A nanobody against a GFA family protein

The starting design was a nanobody (VHH) modelled against a GFA family protein from Pseudomonadota. All structures and binding outcomes here were predicted by computer, and none was measured.

Target sequence: MLTGSCHCGRLNWRFDGAPHEATICNCSVCRRYGVIWIYGYEADGVSVTGDSRIYKTDRARLEFHFCPDCGCITAWRMAEATADGRRRMAVNLRLTEDQDVIRTIPLGRYDGLHETGEMKRDGRMVADLMP

Starting binder: EVQLVESGGGLVQPGGSLRLSCAASGSTFSWPDMAWYRQAPGKGRELVAGIDFQNKPYYADSVKGRFTISRDNAKNTLYLQMNSLRPEDTAVYYCAFDPIGPPDHDDYIYWGQGTLVTVSS

Modelled complex:
Amino acid sequence: MLTGSCHCGRLNWRFDGAPHEATICNCSVCRRYGVIWIYGYEADGVSVTGDSRIYKTDRARLEFHFCPDCGCITAWRMAEATADGRRRMAVNLRLTEDQDVIRTIPLGRYDGLHETGEMKRDGRMVADLMP
Amino acid sequence: EVQLVESGGGLVQPGGSLRLSCAASGSTFSWPDMAWYRQAPGKGRELVAGIDFQNKPYYADSVKGRFTISRDNAKNTLYLQMNSLRPEDTAVYYCAFDPIGPPDHDDYIYWGQGTLVTVSS
């Protein structure tokens, strides 16, 4: 189980189990936030607590949740449920205090810029994005 | 670019079986949500079966117990085994892939061209 929080402590997330992959995305939003995502389903292994503010463009499927006080991007959540009634959700792995534990998680690459989705892995791990 | 090609449709008698395949190219499919939909004449598309990025299958009530969804990530192929077919299963069946992760602002669910299944005596 992993936990994370925004810098001021007002937003917190919980991720049950161990993530097998951490994803980076090159889309205009994700590159500006500099975020590393771990994926799940809302209330089914992934949860966020605290009062967040939402950023969502008119056409986007995703709601980006950030702390209104310290600005940390904490999660995204799909605006609509998938066909099975669950909502896809991701939390920002950078917010965990368990920084040593996450270093060996393999990186997934997601091409949001060209909308081609998951890319082949290049052998990097989370540690390669950290000092 | 993801491209999806369905195959395995055809004419079958009630009570028969068919196996649909959806071959994918252009990306890895080990973690997208994947599904089969169908569209009967004069009706909208409806979910038949899906498999989530964690390999957990789910089914529409109308096919539960008769249909089995599976995937082979090494072959980038999604399957639908359809047993105990009924005339009301007659439809064009579509493979759909919904990648996990944020698209910038355009919604994209990838669809195949479809394969026709006809169940009639």
């Amino acid at each position: 189980m992993l936990t994370g929080s925004c810098h001021c402590g007002r937003l917190n997330w919980r991720f049950d189990g161990a993530p097998h992959e951490a994803t980076i995305c090159n889309c205009s939003v994700c590159r500006r936030y500099g975020v590393i995502w771990i994926y799940g389903y809302e209330a089914d292994g992934v949860s966020v607590t605290g009062d967040s503010r939402i950023y969502k463009t008119d056409r986007a499927r995703l709601e980006f949740h950030f702390c209104p006080d310290c600005g940390c991007i904490t999660a995204w959540r799909m605006a609509e449920a998938t066909a099975d009634g669950r909502r896809r959700m991701a939390v920002n792995l950078r917010l965990t205090e368990d920084q040593d534990v996450i270093r060996t998680i393999p990186l997934g690459r997601y091409d949001g810029l060209h909308e081609t989705g998951e890319m082949k892995r290049d052998g990097r791990m989370v540690a390669d994005l950290m000092p | 670019e993801v491209q999806l090609v369905e195959s395995g449709g055809g004419l079958v008698q009630p009570g028969g079986s068919l196996r649909l395949s959806c071959a994918a190219s252009g990306s890895t499919f080990s973690w997208p949500d994947m599904a089969w939909y169908r569209q009967a004449p004069g009706k909208g598309r409806e979910l038949v079966a899906g498999i989530d990025f964690q390999n957990k299958p789910y089914y529409a009530d109308s096919v539960k117990g008769r249909f089995t969804i599976s995937r082979d990530n090494a072959k980038n192929t999604l399957y639908l085994q359809m047993n105990s077919l009924r005339p009301e299963d007659t439809a064009v069946y579509y493979c759909a892939f919904d990648p996990i992760g944020p698209p910038d602002h355009d919604d994209y669910i990838y669809w195949g061209q479809g394969t026709l299944v006809t169940v009639s005596s």

Residues are numbered sequentially along each chain, not by an antibody scheme. In CDR1, the binder's Trp31 lay against target Tyr39, Tyr110 and Glu118, while its Asp33 hydrogen-bonded to target Tyr41 and formed a salt bridge with Arg88. In CDR2, Phe53 covered the target strand from Tyr39 to Tyr41, Asp52 paired with target Arg86, and Tyr58 rested on target Asp84. In CDR3, Asp98 bridged target Arg61 and Arg88, Ile100 met target Tyr39 and Arg88, and Asp106 and Asp107 lay against target Arg59 and Arg61, respectively.

Each mutant carried replacements in the binder and was compared with the baseline, the best design up to that point.

Mutant 1. Asp33Ser scored far below the baseline. The aspartate had engaged target Tyr41 and Arg88, and without it the binder could not be placed reliably. Serine is shorter and uncharged, so losing the salt bridge to Arg88 was a likely cause.

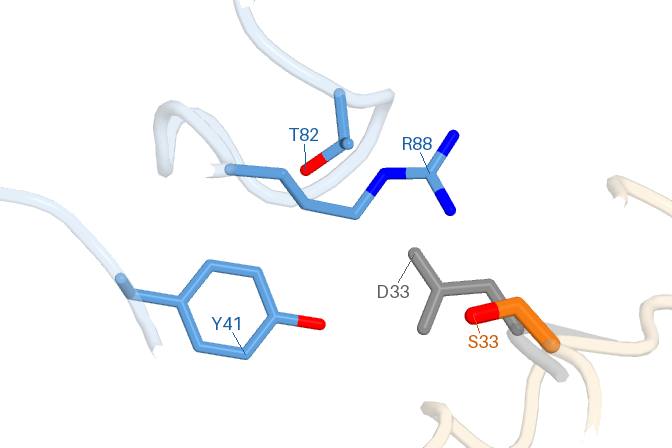
Asp33Ser beside target Tyr41, Thr82 and Arg88, with the old side chain gray, the new one orange and target residues blue. In every panel, a dashed line is a polar contact in that particular model; the text counts only contacts that most of the models share.

Mutant 2. With Asp98Leu, His105Arg and Asp107Glu together, computed binding went down. Leucine could not reproduce the salt bridges from Asp98 to target Arg61 and Arg88, and Arg105 put a positive charge where histidine had grazed target Arg59. Asp107 had rested on target Arg61. The mutant's pose was uncertain, and no single replacement could be blamed.

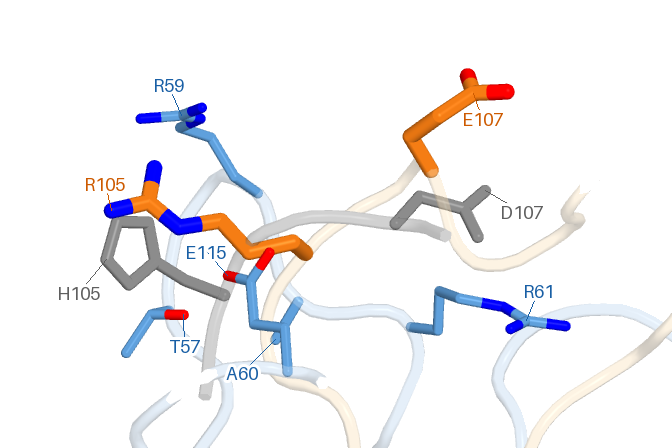
His105Arg and Asp107Glu laid onto the earlier pose, near target Arg59, Ala60, Arg61 and Glu115.

Mutant 3. The combination of Asp33Glu, Tyr58Arg and Asp106Gln was computed to be strongly unfavorable. It lengthened the acid facing target Arg88, removed the ring on target Asp84, and neutralized the partner of target Arg59. Any of these might have mattered, and no dependable pose emerged to tell them apart.

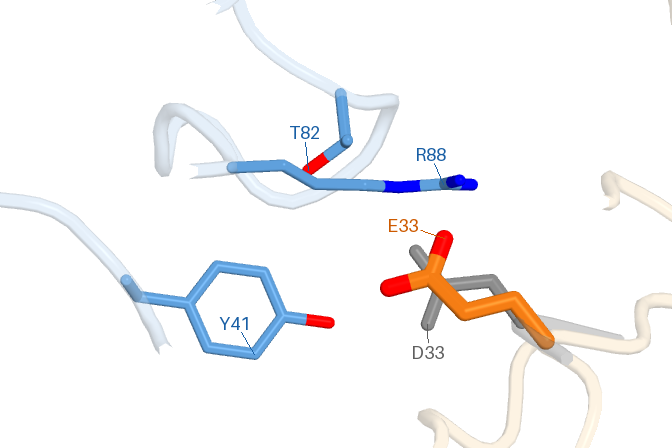
Asp33Glu laid onto the earlier pose, with target Tyr41, Thr82 and Arg88.

Mutant 4. His105Leu lowered predicted affinity and left the binding mode unresolved. The histidine had only brushed target Arg59 and Ala60, so its contacts did not explain the loss.

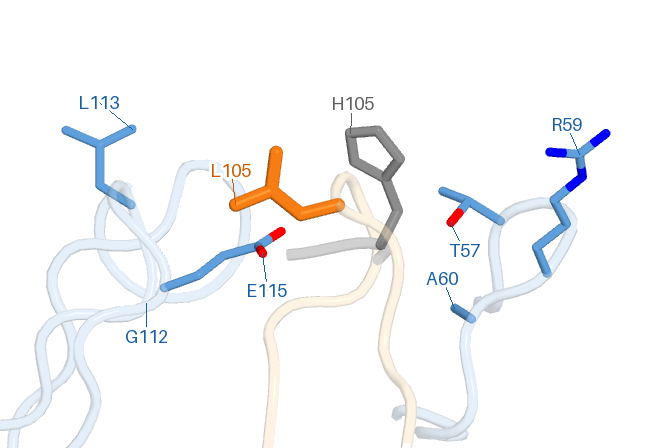
His105Leu among target Thr57, Arg59, Ala60, Leu113 and Glu115.

Mutant 5. His105Asn scored below the baseline, also without a trustworthy pose. Since a polar amide and a hydrophobic leucine had both fallen short, the shape or chemistry of the imidazole ring may have mattered more than polarity alone.

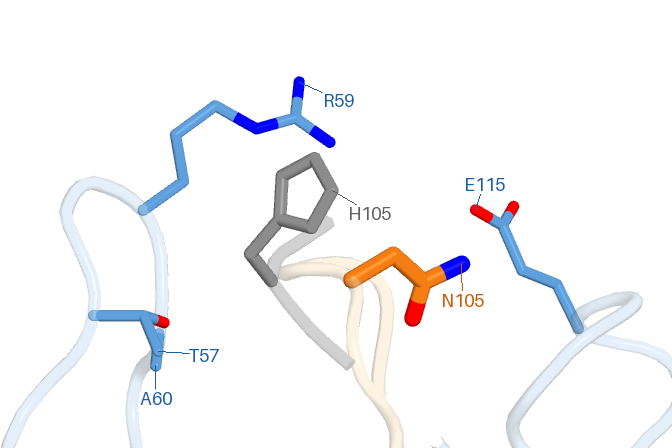
His105Asn near target Thr57, Arg59, Ala60 and Glu115.

Mutant 6. Computed binding went down with Tyr58Asn. The tyrosine had lain against target Asp84, and the smaller asparagine presumably covered less of that loop, although the complex was too uncertain to show this.

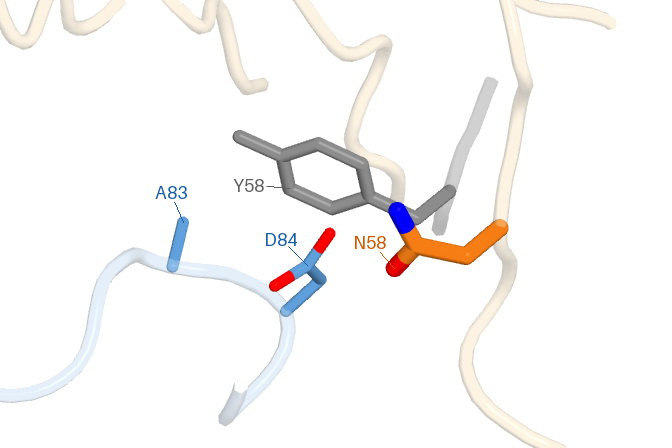
Tyr58Asn beside target Ala83 and Asp84.

Mutant 7. Tyr58His was computed to be unfavorable. Histidine kept an aromatic ring for target Asp84 to rest against, yet gave no settled pose. Together with the asparagine result, this suggested that the position benefited from tyrosine's size and reach.

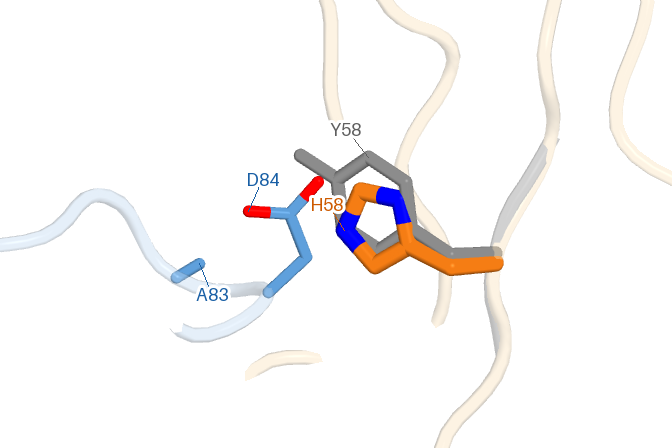
Tyr58His laid onto the earlier pose, beside target Ala83 and Asp84.

Mutant 8. Gly101Phe left predicted affinity essentially unchanged. Glycine had made marginal contact with target Leu62 and Tyr110, whereas phenylalanine settled against Tyr110 and Glu115. There was apparently room for a ring, but filling it brought no net gain, and glycine stayed.

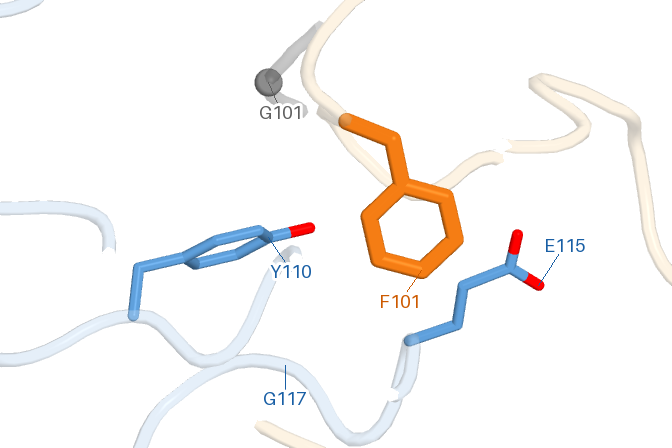
Gly101Phe with target Tyr110, Glu115 and Gly117, the old binder laid onto the new pose.

Mutant 9. Pro102Ser scored above the baseline. Proline had only skimmed target Cys27 and Gly112. Serine sat against Gly112 and hydrogen-bonded to its backbone, and the binder's Asp104 gained contact with target Leu113. A small hydroxyl side chain seemed to suit the exposed backbone of this loop, and removing proline may also have let CDR3 adjust. The replacement was carried forward.

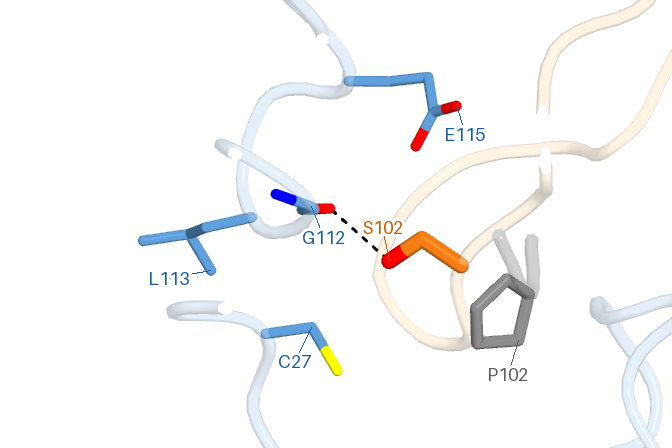
Pro102Ser with target Cys27, Gly112, Leu113 and Glu115, the old binder laid onto the new pose.

Mutant 10. Predicted affinity was higher with Thr28Ser. Threonine had sat at the fringe of target Thr116 and Glu118, while serine pressed against Glu118 and hydrogen-bonded to it. The binder's Ser27 lost its contact with target Thr116. Shedding the methyl group perhaps let the hydroxyl approach the glutamate more easily. This mutant became the baseline.

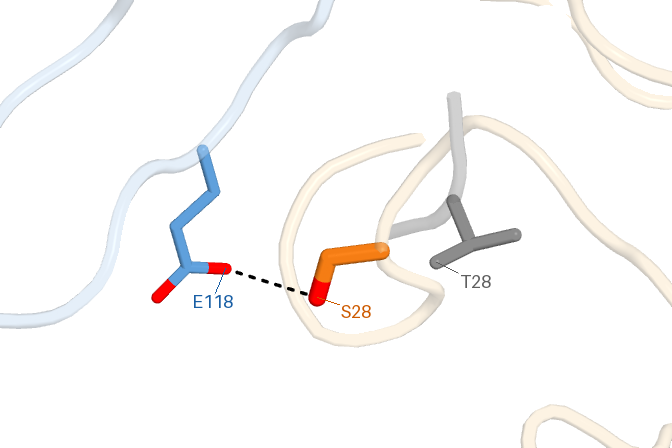
Thr28Ser beside target Glu118.

Mutant 11. Asp52Glu, His105Asn and Asp107Tyr together sent computed binding sharply down. In the current baseline, Asp52 paired with target Arg86 and Asp107 with target Arg61. His105 now hydrogen-bonded to the backbone of target Leu113 and lay along His114 and Glu115. All these positions were therefore engaged, and the mutant had no credible pose. His105Asn had been unfavorable alone in the starting design, but its share here was unknown.

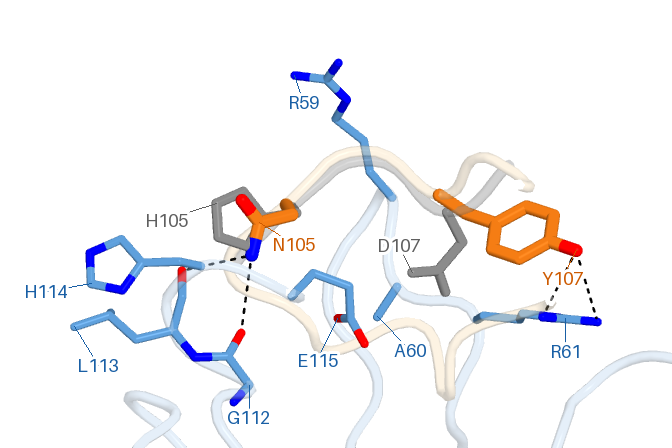
His105Asn and Asp107Tyr near target Arg59, Arg61, Leu113, His114 and Glu115.

Mutant 12. The set Ser30Arg, Asp52Trp and Ile100Arg scored below the baseline. Arg30 exchanged serine's hydrogen bond to target Glu118 for salt bridges with Glu21 and Glu118, but came close to the like charge of target Arg121. Trp52 lay against target Tyr41, Asp84 and Arg86, without aspartate's salt bridge to Arg86. Arg100 left target Tyr39, stayed on Trp76 and reached Cys25, Leu62 and Tyr110, putting a charge in largely nonpolar surroundings. The binder's Asp107 also lost its salt bridge to target Arg61. These costs plausibly outweighed the new contacts, though they could not be separated.

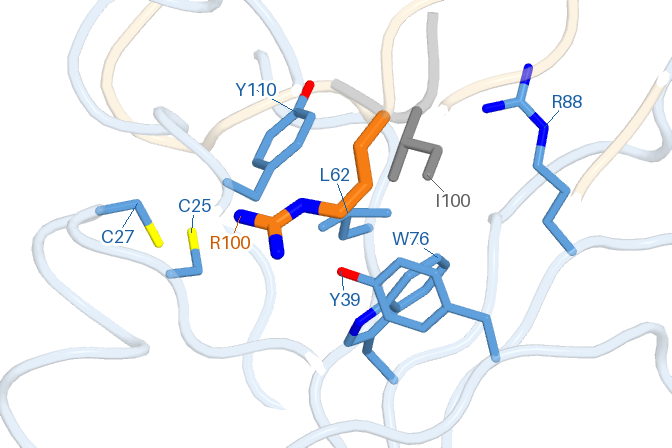
Ile100Arg among target Cys25, Tyr39, Leu62, Trp76, Arg88 and Tyr110.

Mutant 13. With Ser30His, Asp106Pro and Asp107Lys, predicted affinity was much higher. His30 gave up serine's bond to target Glu118, hydrogen-bonded to Tyr39 and nestled against Tyr39 and Tyr110. Pro106 rested on target Arg59 and Ala60, where aspartate had by then been only in glancing contact with Arg59. Lys107 lost the salt bridge to target Arg61 but bonded to that residue through its backbone and lay against Glu115. Elsewhere, the binder's Phe53 gained a backbone hydrogen bond to target Tyr41, while Pro99 lost one to target Arg88. Closer packing and a stiffer CDR3 may have helped, but the credit belonged to the set. All three replacements were kept.

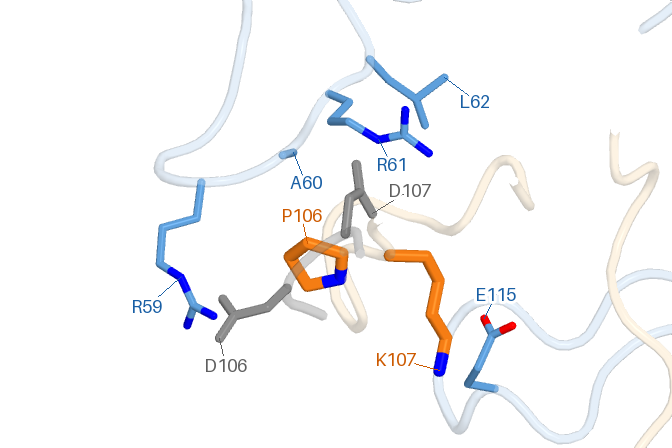
Asp107Lys and Asp106Pro beside target Arg59, Ala60, Arg61 and Glu115.

Mutant 14. Asp52Ser was computed to be highly unfavorable. Serine still touched target Tyr41, but the salt bridge to Arg86 was gone. The binder's Asp33 also lost its packing on target Arg88, and Asp98 its backbone hydrogen bond there. Asp52 thus appeared to be an anchor that helped seat nearby residues.

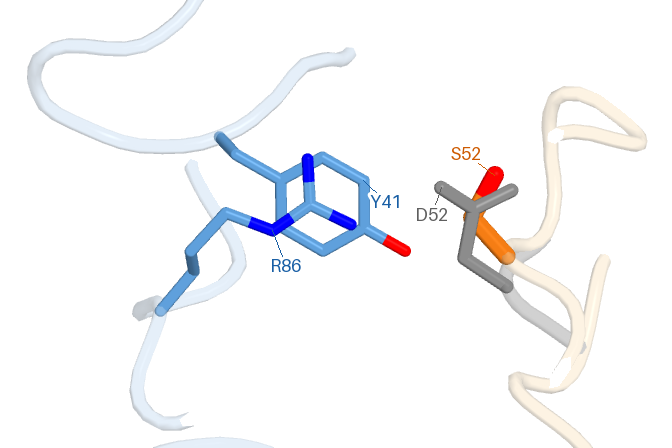
Asp52Ser beside target Tyr41 and Arg86.

Mutant 15. Computed binding went down when His30Arg, Ser102Gly and His105Ser were combined. Arg30 abandoned target Tyr39 and Tyr110 for Glu21 and Glu118, again near Arg121. Gly102 lost serine's hydrogen bond to target Gly112, though its backbone bonded to Glu115. Ser105 stayed against target His114 and Glu115 but no longer bonded to Leu113. Losing these bonds to the target backbone may have contributed, as may the move away from the tyrosines.

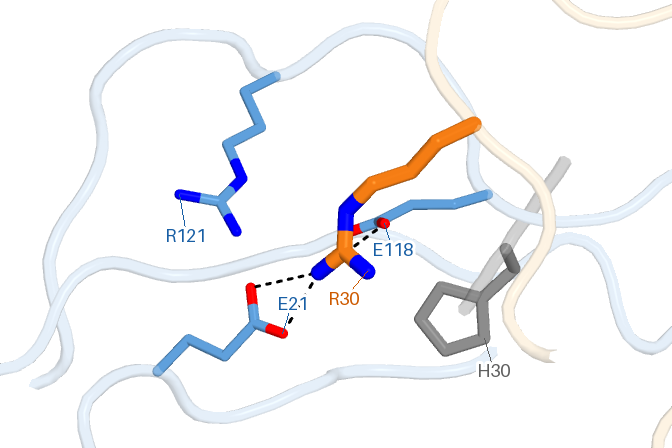
His30Arg with target Glu21, Glu118 and Arg121, the old binder laid onto the new pose.

Mutant 16. Tyr108Asn scored far below the baseline. Tyrosine had lain against target Arg61, a typical pairing of an aromatic ring with arginine, whereas asparagine made no lasting contact. Hydrogen bonds from the binder's His30 to target Tyr39 and from Phe53 to target Tyr41 also disappeared, suggesting that the ring helped position the whole binder.

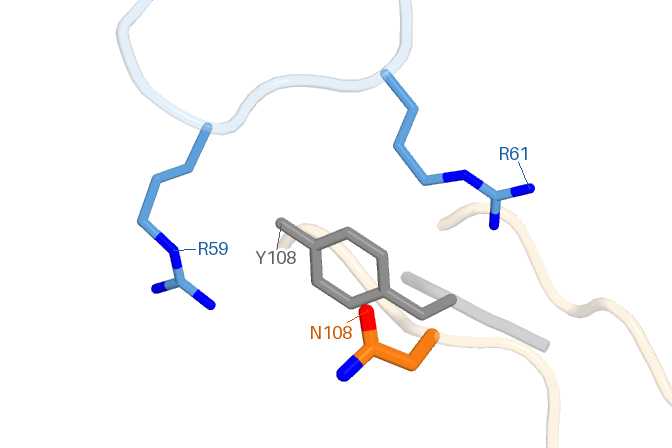
Tyr108Asn near target Arg59 and Arg61.

Mutant 13 was the best design overall, carrying Thr28Ser, Ser30His, Pro102Ser, Asp106Pro and Asp107Lys. Its predicted affinity was far higher than that of the starting design, and its interface was modelled with confidence.

Final binder: EVQLVESGGGLVQPGGSLRLSCAASGSSFHWPDMAWYRQAPGKGRELVAGIDFQNKPYYADSVKGRFTISRDNAKNTLYLQMNSLRPEDTAVYYCAFDPIGSPDHPKYIYWGQGTLVTVSS

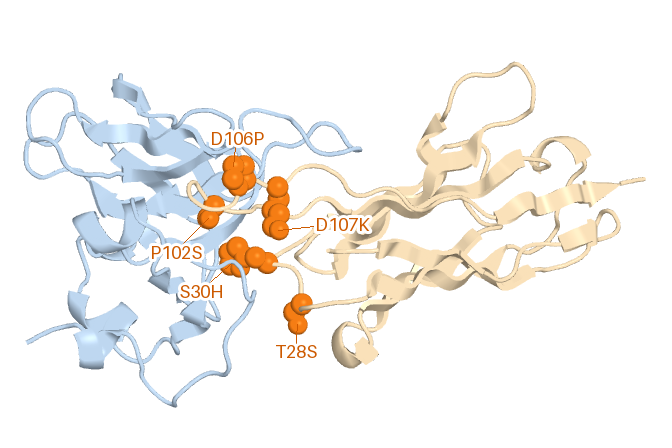
The final complex, with the target pale blue, the binder pale orange and the side chains that differ from the start as orange spheres.

The predictions favored a binder that met the target's arginines with aspartates: Asp33 for Arg88, Asp52 for Arg86, and probably Asp98, never replaced alone, for Arg61 and Arg88. They also favored tyrosines at binder position 58, against target Ala83 and Asp84, and at 108, against target Arg61. The binder's Trp31, Phe53 and Ile100 covered the surface around target Tyr39 with aromatic and nonpolar side chains, although their individual importance was not tested.

Along the target loop from Gly112 to Glu115, the preferred residues were backbone hydrogen-bond partners, the binder's Ser102 and His105. Serine was favored at binder position 28, though its contact with target Glu118 was not evident in the final model. His30, Pro106 and Lys107 were supported only as a group. The changes to avoid, by these predictions, were trimming Asp33 or Asp52 to serine, shrinking Tyr58 or Tyr108, and replacing His105. Extra bulk at 101 brought no computed gain, and arginine at 30 or 100 appeared only in mutants that scored below their baselines.